# Mutating an antibody against a nitrate ABC transporter ATPase

The target is a nitrate ABC transporter ATPase from Coriobacteriia.

Target sequence: MTKCMRDVVLEDPMFGEFLVDKGFPFSVENPITELVTFEDVVQMRRLDKDAFLAEYDAYRSNGGRLAEGAGSR

Starting antibody Fv, numbered sequentially along each chain: VH: EVQLVQSGAEVKKPGASVKVSCKASGYTFTGYRMHWVRQAPGQGLEWIGGINLRILKGFYRRKFQGRVTMTADTSTSTVYMELSSLRSEDTAVYYCARLTLTLQAFDYWGQGTLVTVSS VL: DVQVTQSPSSLSASVGDRVTITCRSSESNKEYPEFIVYSWYLHKPGKAPQLLIYETSNRASGVPDRFSGSGSGTDFTLTISSLQPEDFATYYCQQLYFIISTFGQGTKVEIK

Structure prediction before any mutation:
């Protein structure tokens, strides 16, 4: 069974912070978080999944903060 | 070719329930969402809710919360909508519609199922 | 809940006329506006609805060039540049906020 975004965020809270900082509505308080999967988000926003996850890797390395000028690279 | 084929017309009495089916073919069933939309006589289209087929989770317009349940059988690629405590104003044509996430729109629709609620 | 209002509710037109239908939503300040999209549908009696325009201005497959969509914020427009006999139908705009759908009340386009 594929995980909903609520479970994803609970298992990796820093990814949840990353998503909120990127403008996604996936806090545990938002009911929508139980209704979608990460793959749904990838399709809805037409994300490059590998590039998006590489941004998350950078976010983790930057102490849980978006790189300065995020989206300029 | 994508097809959504719905079950046949139903006649029900007030207070009963109805269960409408929508069988999908021609695509990967769990890769999309199925929504339900109805049209009462002389009225416009009204969204009822949908089901996320990756997690088998239904979500419903507040107006229908508590009276509607959406389920699926992935082995037969079929979605069901059950509406309970029927009233005369529930008389409508009920459509299933596939939400294509990359379009964020309903690109394929079933043929419609007339549900008549009469005393 | 959001309300989506179309204008006009009905109109009479002749073949060849330019027709403009507007759609306005009551809630423009959602917390996540990047998840708000608008679409247009055509509906004829006895047939299933048909997608015409998705994401404000993109024509769905097989939809003729005479159909165009535009808009921003809370105000959106469907234009039929030269009405054809097969275009007499009811038209619906739709807001999709993430997974929550709201239809306008419809605009019936009738032959004059």
């Amino acid at each position: 069974m594929t995980k909903c975004m609520r479970d994803v965020v609970l298992e990796d809270p820093m990814f949840g912070e990353f998503l909120v900082d990127k403008g996604f509505p996936f806090s545990v308080e938002n009911p929508i978080t139980e209704l979608v999967t990460f793959e749904d988000v990838v399709q809805m926003r037409r994300l490059d999944k590998d590039a998006f996850l590489a941004e998350y890797d950078a976010y983790r390395s930057n102490g849980g903060r978006l790189a300065e000028g995020a989206g300029s690279r | 070719e994508v097809q959504l084929v719905q079950s046949g017309a139903e006649v029900k009495k007030p207070g009963a329930s109805v269960k409408v089916s929508c069988k999908a073919s021609g695509y990967t069933f769990t890769g999309y969402r199925m929504h339900w939309v109805r049209q009462a006589p002389g009225q416009g289209l009204e969204w009822i809710g949908g089901i996320n087929l990756r997690i088998l989770k239904g979500f419903y317009r507040r107006k229908f919360q508590g009276r509607v349940t959406m389920t699926a059988d992935t082995s037969t690629s079929t979605v069901y909508m059950e509406l309970s405590s029927l009233r005369s104003e529930d008389t409508a044509v009920y459509y299933c519609a596939r939400l294509t996430l990359t379009l964020q729109a309903f690109d394929y629709w079933g043929q419609g199922t007339l549900v008549t609620v009469s005393s | 809940d959001v309300q989506v209002t179309q204008s006009p509710s009905s109109l009479s037109a002749s073949v060849g006329d330019r027709v403009t239908i507007t759609c306005r939503s009551s809630e423009s300040n959602k917390e996540y506006p990047e998840f708000i999209v608008y679409s247009w549908y055509l509906h004829k009696p006895g047939k299933a609805p048909q997608l015409l325009i998705y994401e404000t201005s993109n024509r769905a497959s097989g939809v003729p060039d005479r159909f165009s969509g535009s808009g921003s914020g809370t105000d959106f427009t469907l234009t039929i540049s030269s009405l054809q006999p097969e275009d007499f139908a009811t038209y619906y705009c739709q807001q999709l906020y993430f997974i929550i759908s709201t239809f306008g009340q419809g605009t019936k386009v009738e032959i004059k």

Every structure and outcome here is computed, and none rests on a binding measurement.

## Isoleucine at heavy 104, methionine at light 55

Isoleucine in place of heavy Gln104, together with methionine in place of light Glu55, is predicted to weaken binding severely. In the starting design, the glutamine hydrogen-bonds to the backbone of target Met44 and the glutamate forms a salt bridge with target Arg46. Neither hydrophobic replacement can do that, but this candidate cannot be placed reliably on the target, so its contacts are unknown. The starting sequence remains the working design.

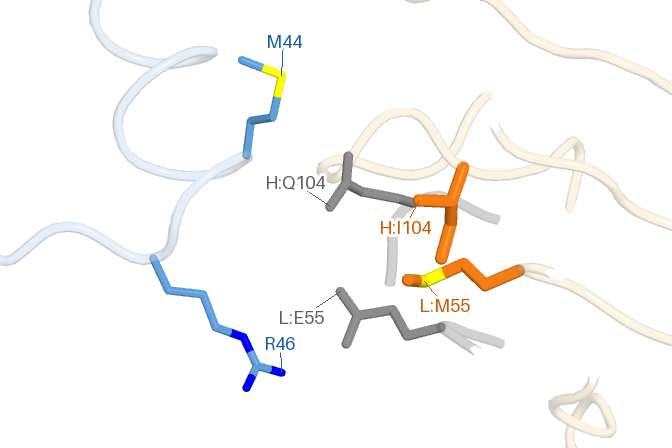
Heavy Gln104 to isoleucine and light Glu55 to methionine, with old side chains in gray, new ones in orange, and target Met44 and Arg46 in blue. The close-ups each come from a single predicted structure, whose polar contacts are dashed; the description keeps to bonds found in a majority of the models.

## Methionine at heavy 101

The candidate with methionine in place of heavy Leu101 matches the working design in predicted binding. Leucine rests against target Asp40, Gln43 and Met44, while methionine keeps Asp40 and Met44. A flexible hydrophobic side chain of similar size seems an adequate substitute, but with no advantage, leucine stays.

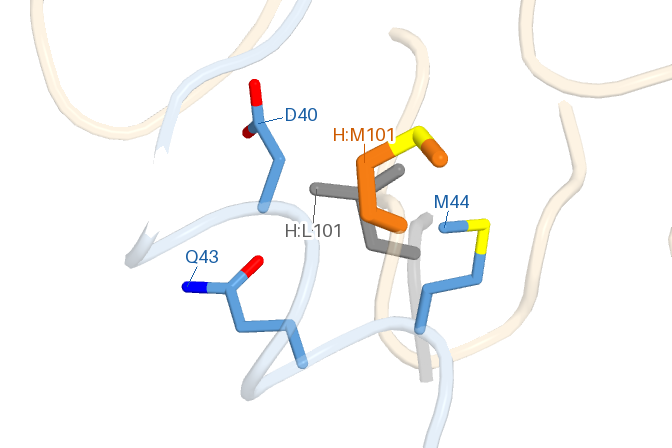
Heavy Leu101 to methionine, beside target Asp40, Gln43 and Met44.

## Lysine at heavy 54, isoleucine at heavy 59

With lysine in place of heavy Arg54 and isoleucine in place of heavy Phe59, the computed comparison comes out about even. Arginine touches target Glu39 and forms a salt bridge with target Asp40, whereas lysine lies against target Thr2. Isoleucine still meets target Leu35, although heavy Asn52, Ile55 and Lys57 lose their contacts with it. The mutations could be individually harmless or could offset each other, and neither is kept.

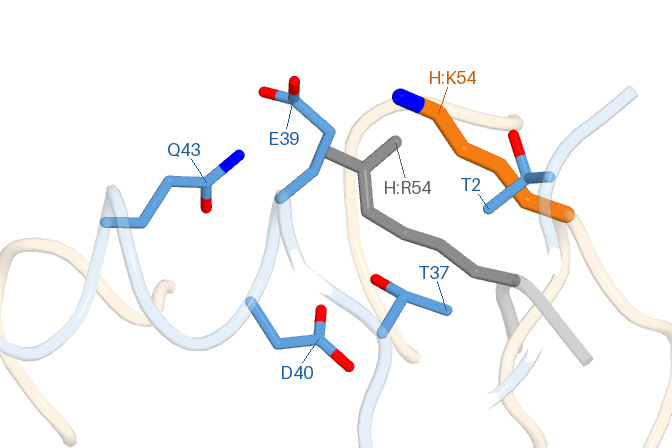
Heavy Arg54 to lysine, with target Thr2, Glu39 and Asp40.

## Aspartate at heavy 56, glycine at light 34

The prediction for aspartate in place of heavy Leu56 and glycine in place of light Glu34 is a gain in binding. Heavy position 56 has no lasting target contact in either form. On the light chain, glutamate's packing against target Arg45 gives way to a hydrogen bond from the glycine backbone, perhaps because glycine lets the loop bend more freely. Heavy Lys57 meanwhile loses its salt bridge to target Glu34. Neither mutation can be credited alone, and both enter the working design.

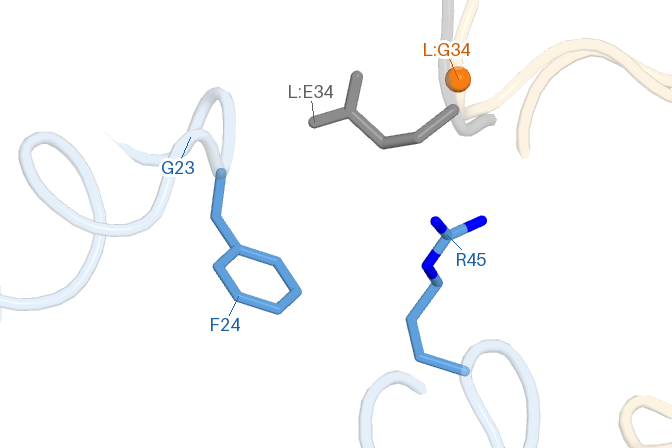
Light Glu34 to glycine, near target Gly23, Phe24 and Arg45.

## Tyrosine at heavy 54, isoleucine at heavy 101

Tyrosine in place of heavy Arg54, with isoleucine in place of heavy Leu101, weakens modelled binding. Tyrosine lies against target Thr2 and gives up the salt bridge to target Asp40. Isoleucine keeps target Gln43 and Met44 but also leaves Asp40, as does the hydrogen bond from heavy Asn52. This broad retreat from Asp40 may explain the result, and the pair is dropped.

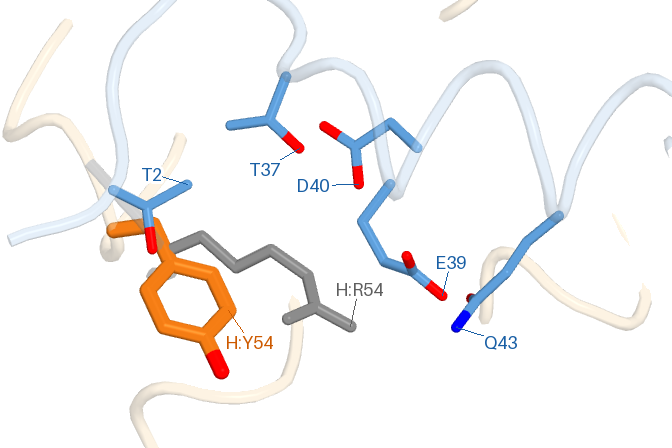
Heavy Arg54 to tyrosine, with target Thr2, Thr37, Glu39 and Asp40.

## Alanine at heavy 31

Set against the working design, alanine in place of heavy Gly31 is predicted to bind about equally well. Both residues only graze target Gln43, so the added methyl group appears to have little to do. Glycine stays.

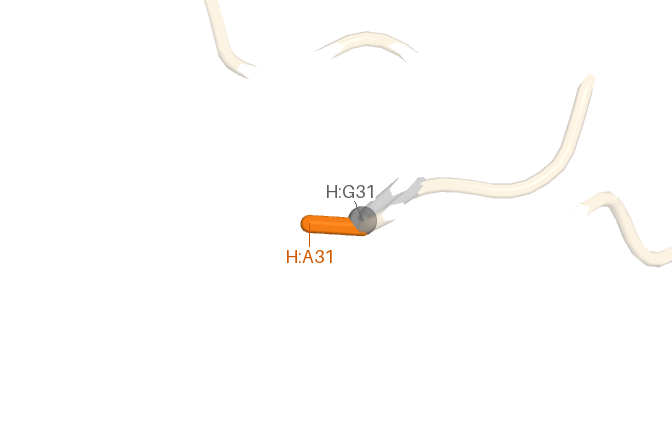
Heavy Gly31 to alanine, with no target residue close enough to draw.

## Phenylalanine at light 97

For phenylalanine in place of light Tyr97, the computed comparison favors the candidate. Tyrosine has no consistent target contact, but phenylalanine settles against target Pro25 and Ile32, and light Ile99 gains contact with target Val36. Removing the hydroxyl probably suits the ring to this nonpolar patch, since burying an unpaired polar group is costly. The mutation is carried forward.

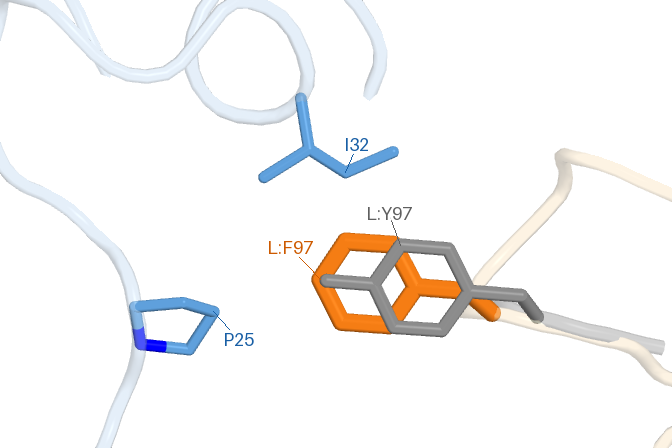
Light Tyr97 to phenylalanine, beside target Pro25 and Ile32.

## Glutamine at light 99

The expected effect of glutamine in place of light Ile99 is a loss of binding strength. Isoleucine nestles against target Leu35 and Val36, which glutamine merely brushes. A polar amide is likely a poor partner for these aliphatic side chains, and the mutation is set aside.

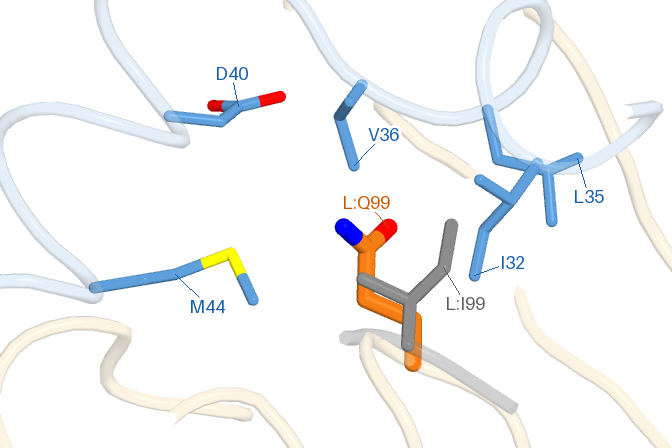
Light Ile99 to glutamine, with target Ile32, Leu35 and Val36.

## Tryptophan at light 32, isoleucine at light 55

Tryptophan in place of light Tyr32, plus isoleucine in place of light Glu55, leaves predicted binding essentially unchanged. The larger ring keeps target Pro25 and trades target Phe24 for Asn30. Isoleucine forfeits the salt bridge to target Arg46, while the backbone of light Pro33 gains a hydrogen bond to target Arg45. Either that salt bridge matters little or the new contacts make up for it. Neither mutation is adopted.

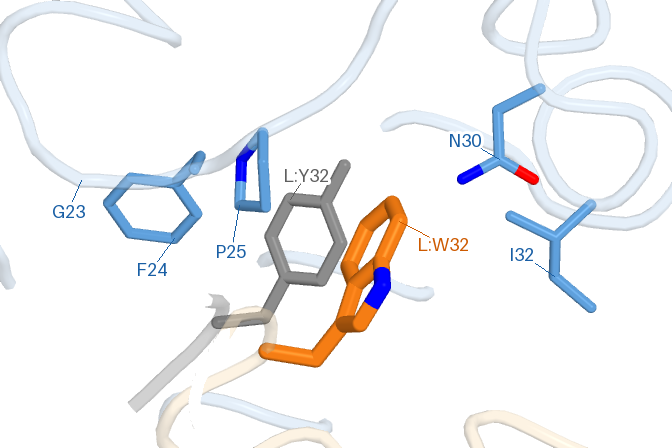
Light Tyr32 to tryptophan, near target Phe24, Pro25 and Asn30.

## Arginine at heavy 52, asparagine at heavy 55

The candidate with arginine in place of heavy Asn52 and asparagine in place of heavy Ile55 is predicted to bind less well than the working design. Asn52 hydrogen-bonds to target Asp40 and the backbone of target Leu35, while arginine simply leans on target Thr37. Ile55 contacts target Thr2 and Leu35, but its replacement scarcely reaches Thr2. Heavy Arg54 also loses its salt bridge to Asp40. Either mutation could be responsible, and both are dropped.

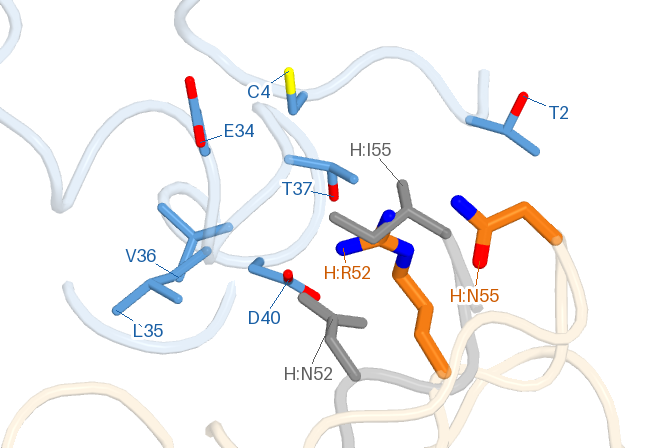
Heavy Asn52 to arginine and heavy Ile55 to asparagine, with target Thr2, Leu35, Thr37 and Asp40.

## Aspartate at heavy 100

With aspartate in place of heavy Thr100, computed binding comes out ahead of the working design. Neither residue holds a contact with the target, so the contacts do not explain the gain. Aspartate joins the working design.

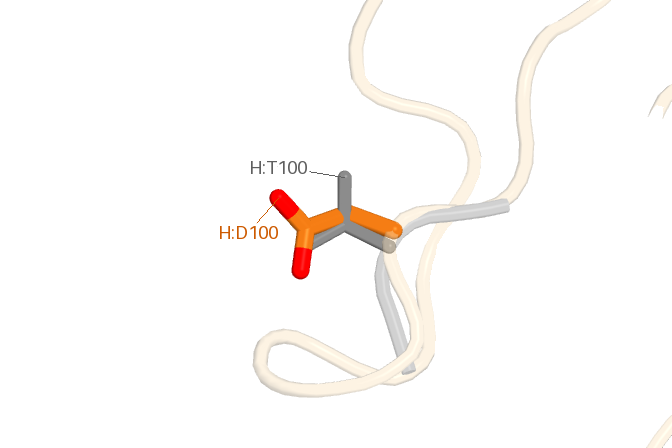
Heavy Thr100 to aspartate, with no target residue near enough to show.

## Glutamine at heavy 55, glutamate at heavy 103

The prediction for glutamine in place of heavy Ile55 and glutamate in place of heavy Leu103 is weaker binding. Isoleucine sits against target Thr2, Cys4 and Leu35, whereas glutamine meets target Thr37, and heavy Asn52 loses its hydrogen bonds to the target. Glutamate gives up only a glancing contact with target Arg46. The disruption around position 55 looks the likelier cause, though this pair cannot establish it. Neither is kept.

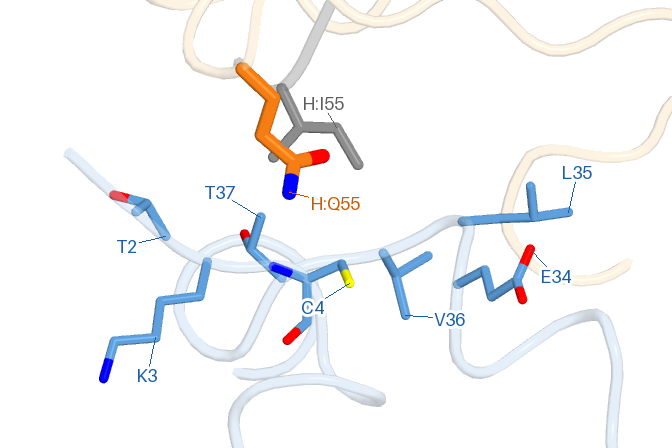
Heavy Ile55 to glutamine, with target Thr2, Cys4, Leu35 and Thr37.

## Arginine at heavy 103

Arginine in place of heavy Leu103 leaves modelled binding about where it is. Leucine only skims target Arg46, and arginine finds no regular partner. The side chain here seems to contribute little, and leucine remains.

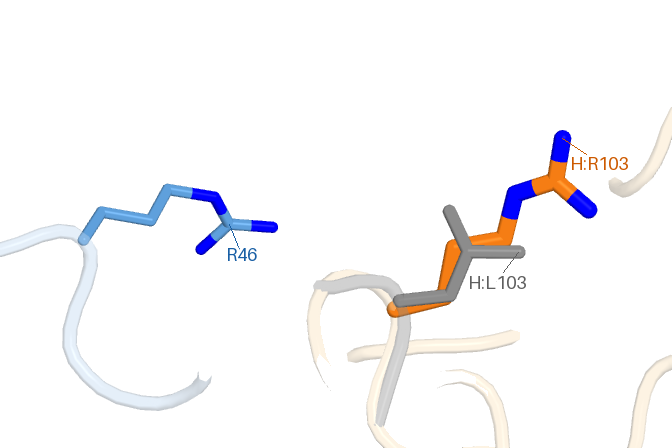
Heavy Leu103 to arginine, near target Arg46.

## Tyrosine at heavy 101

Compared with the working design, tyrosine in place of heavy Leu101 is predicted to bind far more weakly. Like leucine, it contacts target Asp40, Gln43 and Met44, but heavy Gln104 loses its hydrogen bond to the Met44 backbone. Since methionine is tolerated here, the bulky, rigid ring may be crowding the site. Touching the same residues does not guarantee the same fit, and leucine stays.

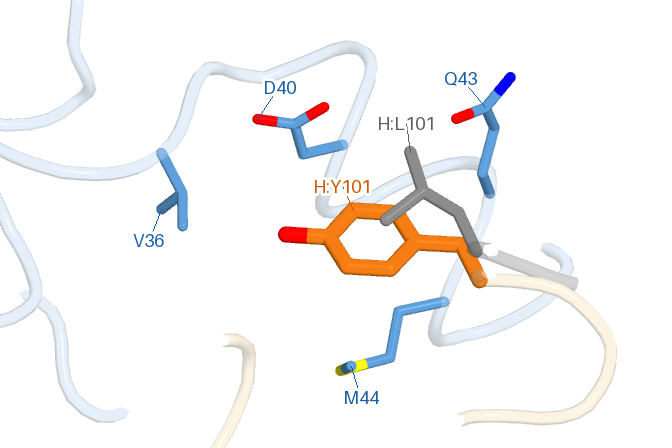
Heavy Leu101 to tyrosine, with target Val36, Asp40, Gln43 and Met44.

## Asparagine at heavy 55

With asparagine in place of heavy Ile55 as the sole mutation, computed binding falls far below the working design. Packing against target Thr2, Cys4 and Leu35 gives way to faint contacts with target Met1, Thr2 and Thr37. Heavy Asn52 loses its bond to the Leu35 backbone, and heavy Lys57 lets go of target Glu34 and Leu35. The hydrophobic isoleucine may help seat this whole loop, which would also fit both paired candidates with polar residues here. It is retained.

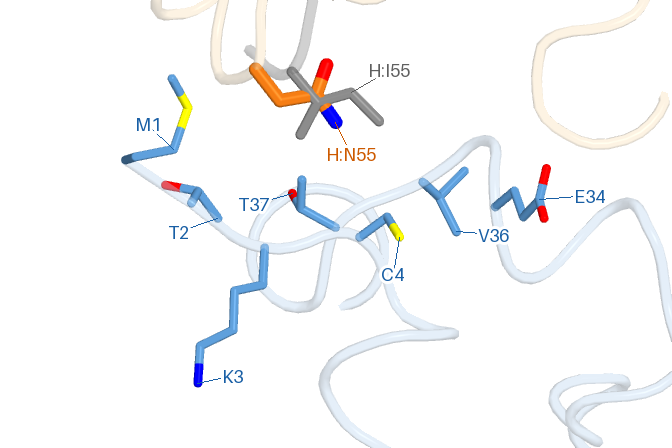
Heavy Ile55 to asparagine, with target Met1, Thr2, Cys4 and Thr37.

## Glutamate at heavy 54, valine at light 99

The expected effect of glutamate in place of heavy Arg54 and valine in place of light Ile99 is a gain in binding. Glutamate hydrogen-bonds to target Thr2, replacing arginine's salt bridge to target Asp40 and hydrogen bond to target Gln43. The smaller valine keeps target Leu35 but releases Ile32 and Val36, while light Phe98 picks up target Val36 and Met44. Heavy Arg33 still pairs with Asp40, which may make Arg54 dispensable. The effects cannot be separated, and both mutations are carried forward.

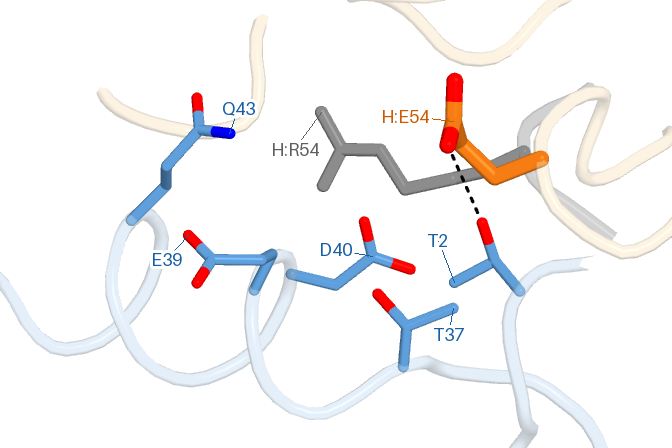
Heavy Arg54 to glutamate, with target Thr2, Asp40 and Gln43.

## Isoleucine at heavy 59

Isoleucine in place of heavy Phe59 weakens predicted binding. Both residues meet target Leu35; elsewhere, heavy Thr102 stops packing against target Arg46 and light Ile100 gains target Ile32. These shifts offer no clear explanation. The same mutation makes little difference alongside heavy Lys54 in the starting design, so its cost may depend on its neighbors. Phenylalanine stays.

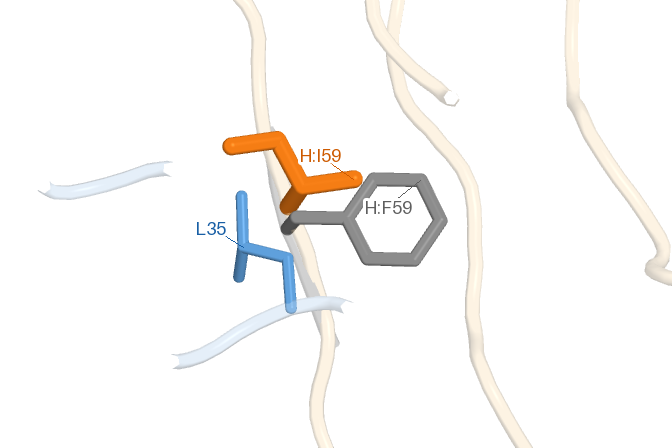
Heavy Phe59 to isoleucine, beside target Leu35.

## The final design

The best design overall carries heavy Glu54, Asp56 and Asp100 with light Gly34, Phe97 and Val99, and is predicted to bind far better than the start.

Final sequence: VH: EVQLVQSGAEVKKPGASVKVSCKASGYTFTGYRMHWVRQAPGQGLEWIGGINLEIDKGFYRRKFQGRVTMTADTSTSTVYMELSSLRSEDTAVYYCARLDLTLQAFDYWGQGTLVTVSS VL: DVQVTQSPSSLSASVGDRVTITCRSSESNKEYPGFIVYSWYLHKPGKAPQLLIYETSNRASGVPDRFSGSGSGTDFTLTISSLQPEDFATYYCQQLFFVISTFGQGTKVEIK

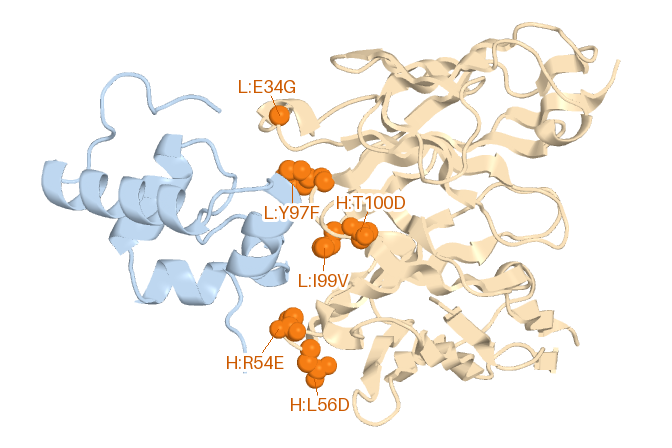
The final complex, with the target in pale blue, the binder in pale orange, and side chains that differ from the start as orange spheres.

## What this target wants from a binder

The predictions favor hydrophobic cover for the target's nonpolar surface. Light Tyr32, Phe35, Phe97 and Phe98 gather aromatic rings around target Pro25, with phenylalanine preferred to tyrosine at 97. Heavy Ile55, heavy Phe59 and an aliphatic residue at light 99 surround target Leu35. Heavy 101, against target Met44, suits leucine or methionine.

The favored design also keeps a set of polar contacts, though none is tested in isolation. Heavy Arg33 and Asn52 engage target Asp40, heavy Lys57 pairs with target Glu34, and heavy Gln104 bonds to the target Met44 backbone. Heavy Thr102 and light Glu55 meet target Arg46. Light Gly34 and heavy Glu54, each favored as half of a pair, bond to target Arg45 and Thr2 respectively. Aspartate is preferred at heavy 100 for reasons the contacts do not reveal.

The predictions argue against polar amides at heavy 55 or light 99, tyrosine at heavy 101, and making heavy 104 and light 55 hydrophobic together. In the final design, they also disfavor trading the ring at heavy 59 for isoleucine.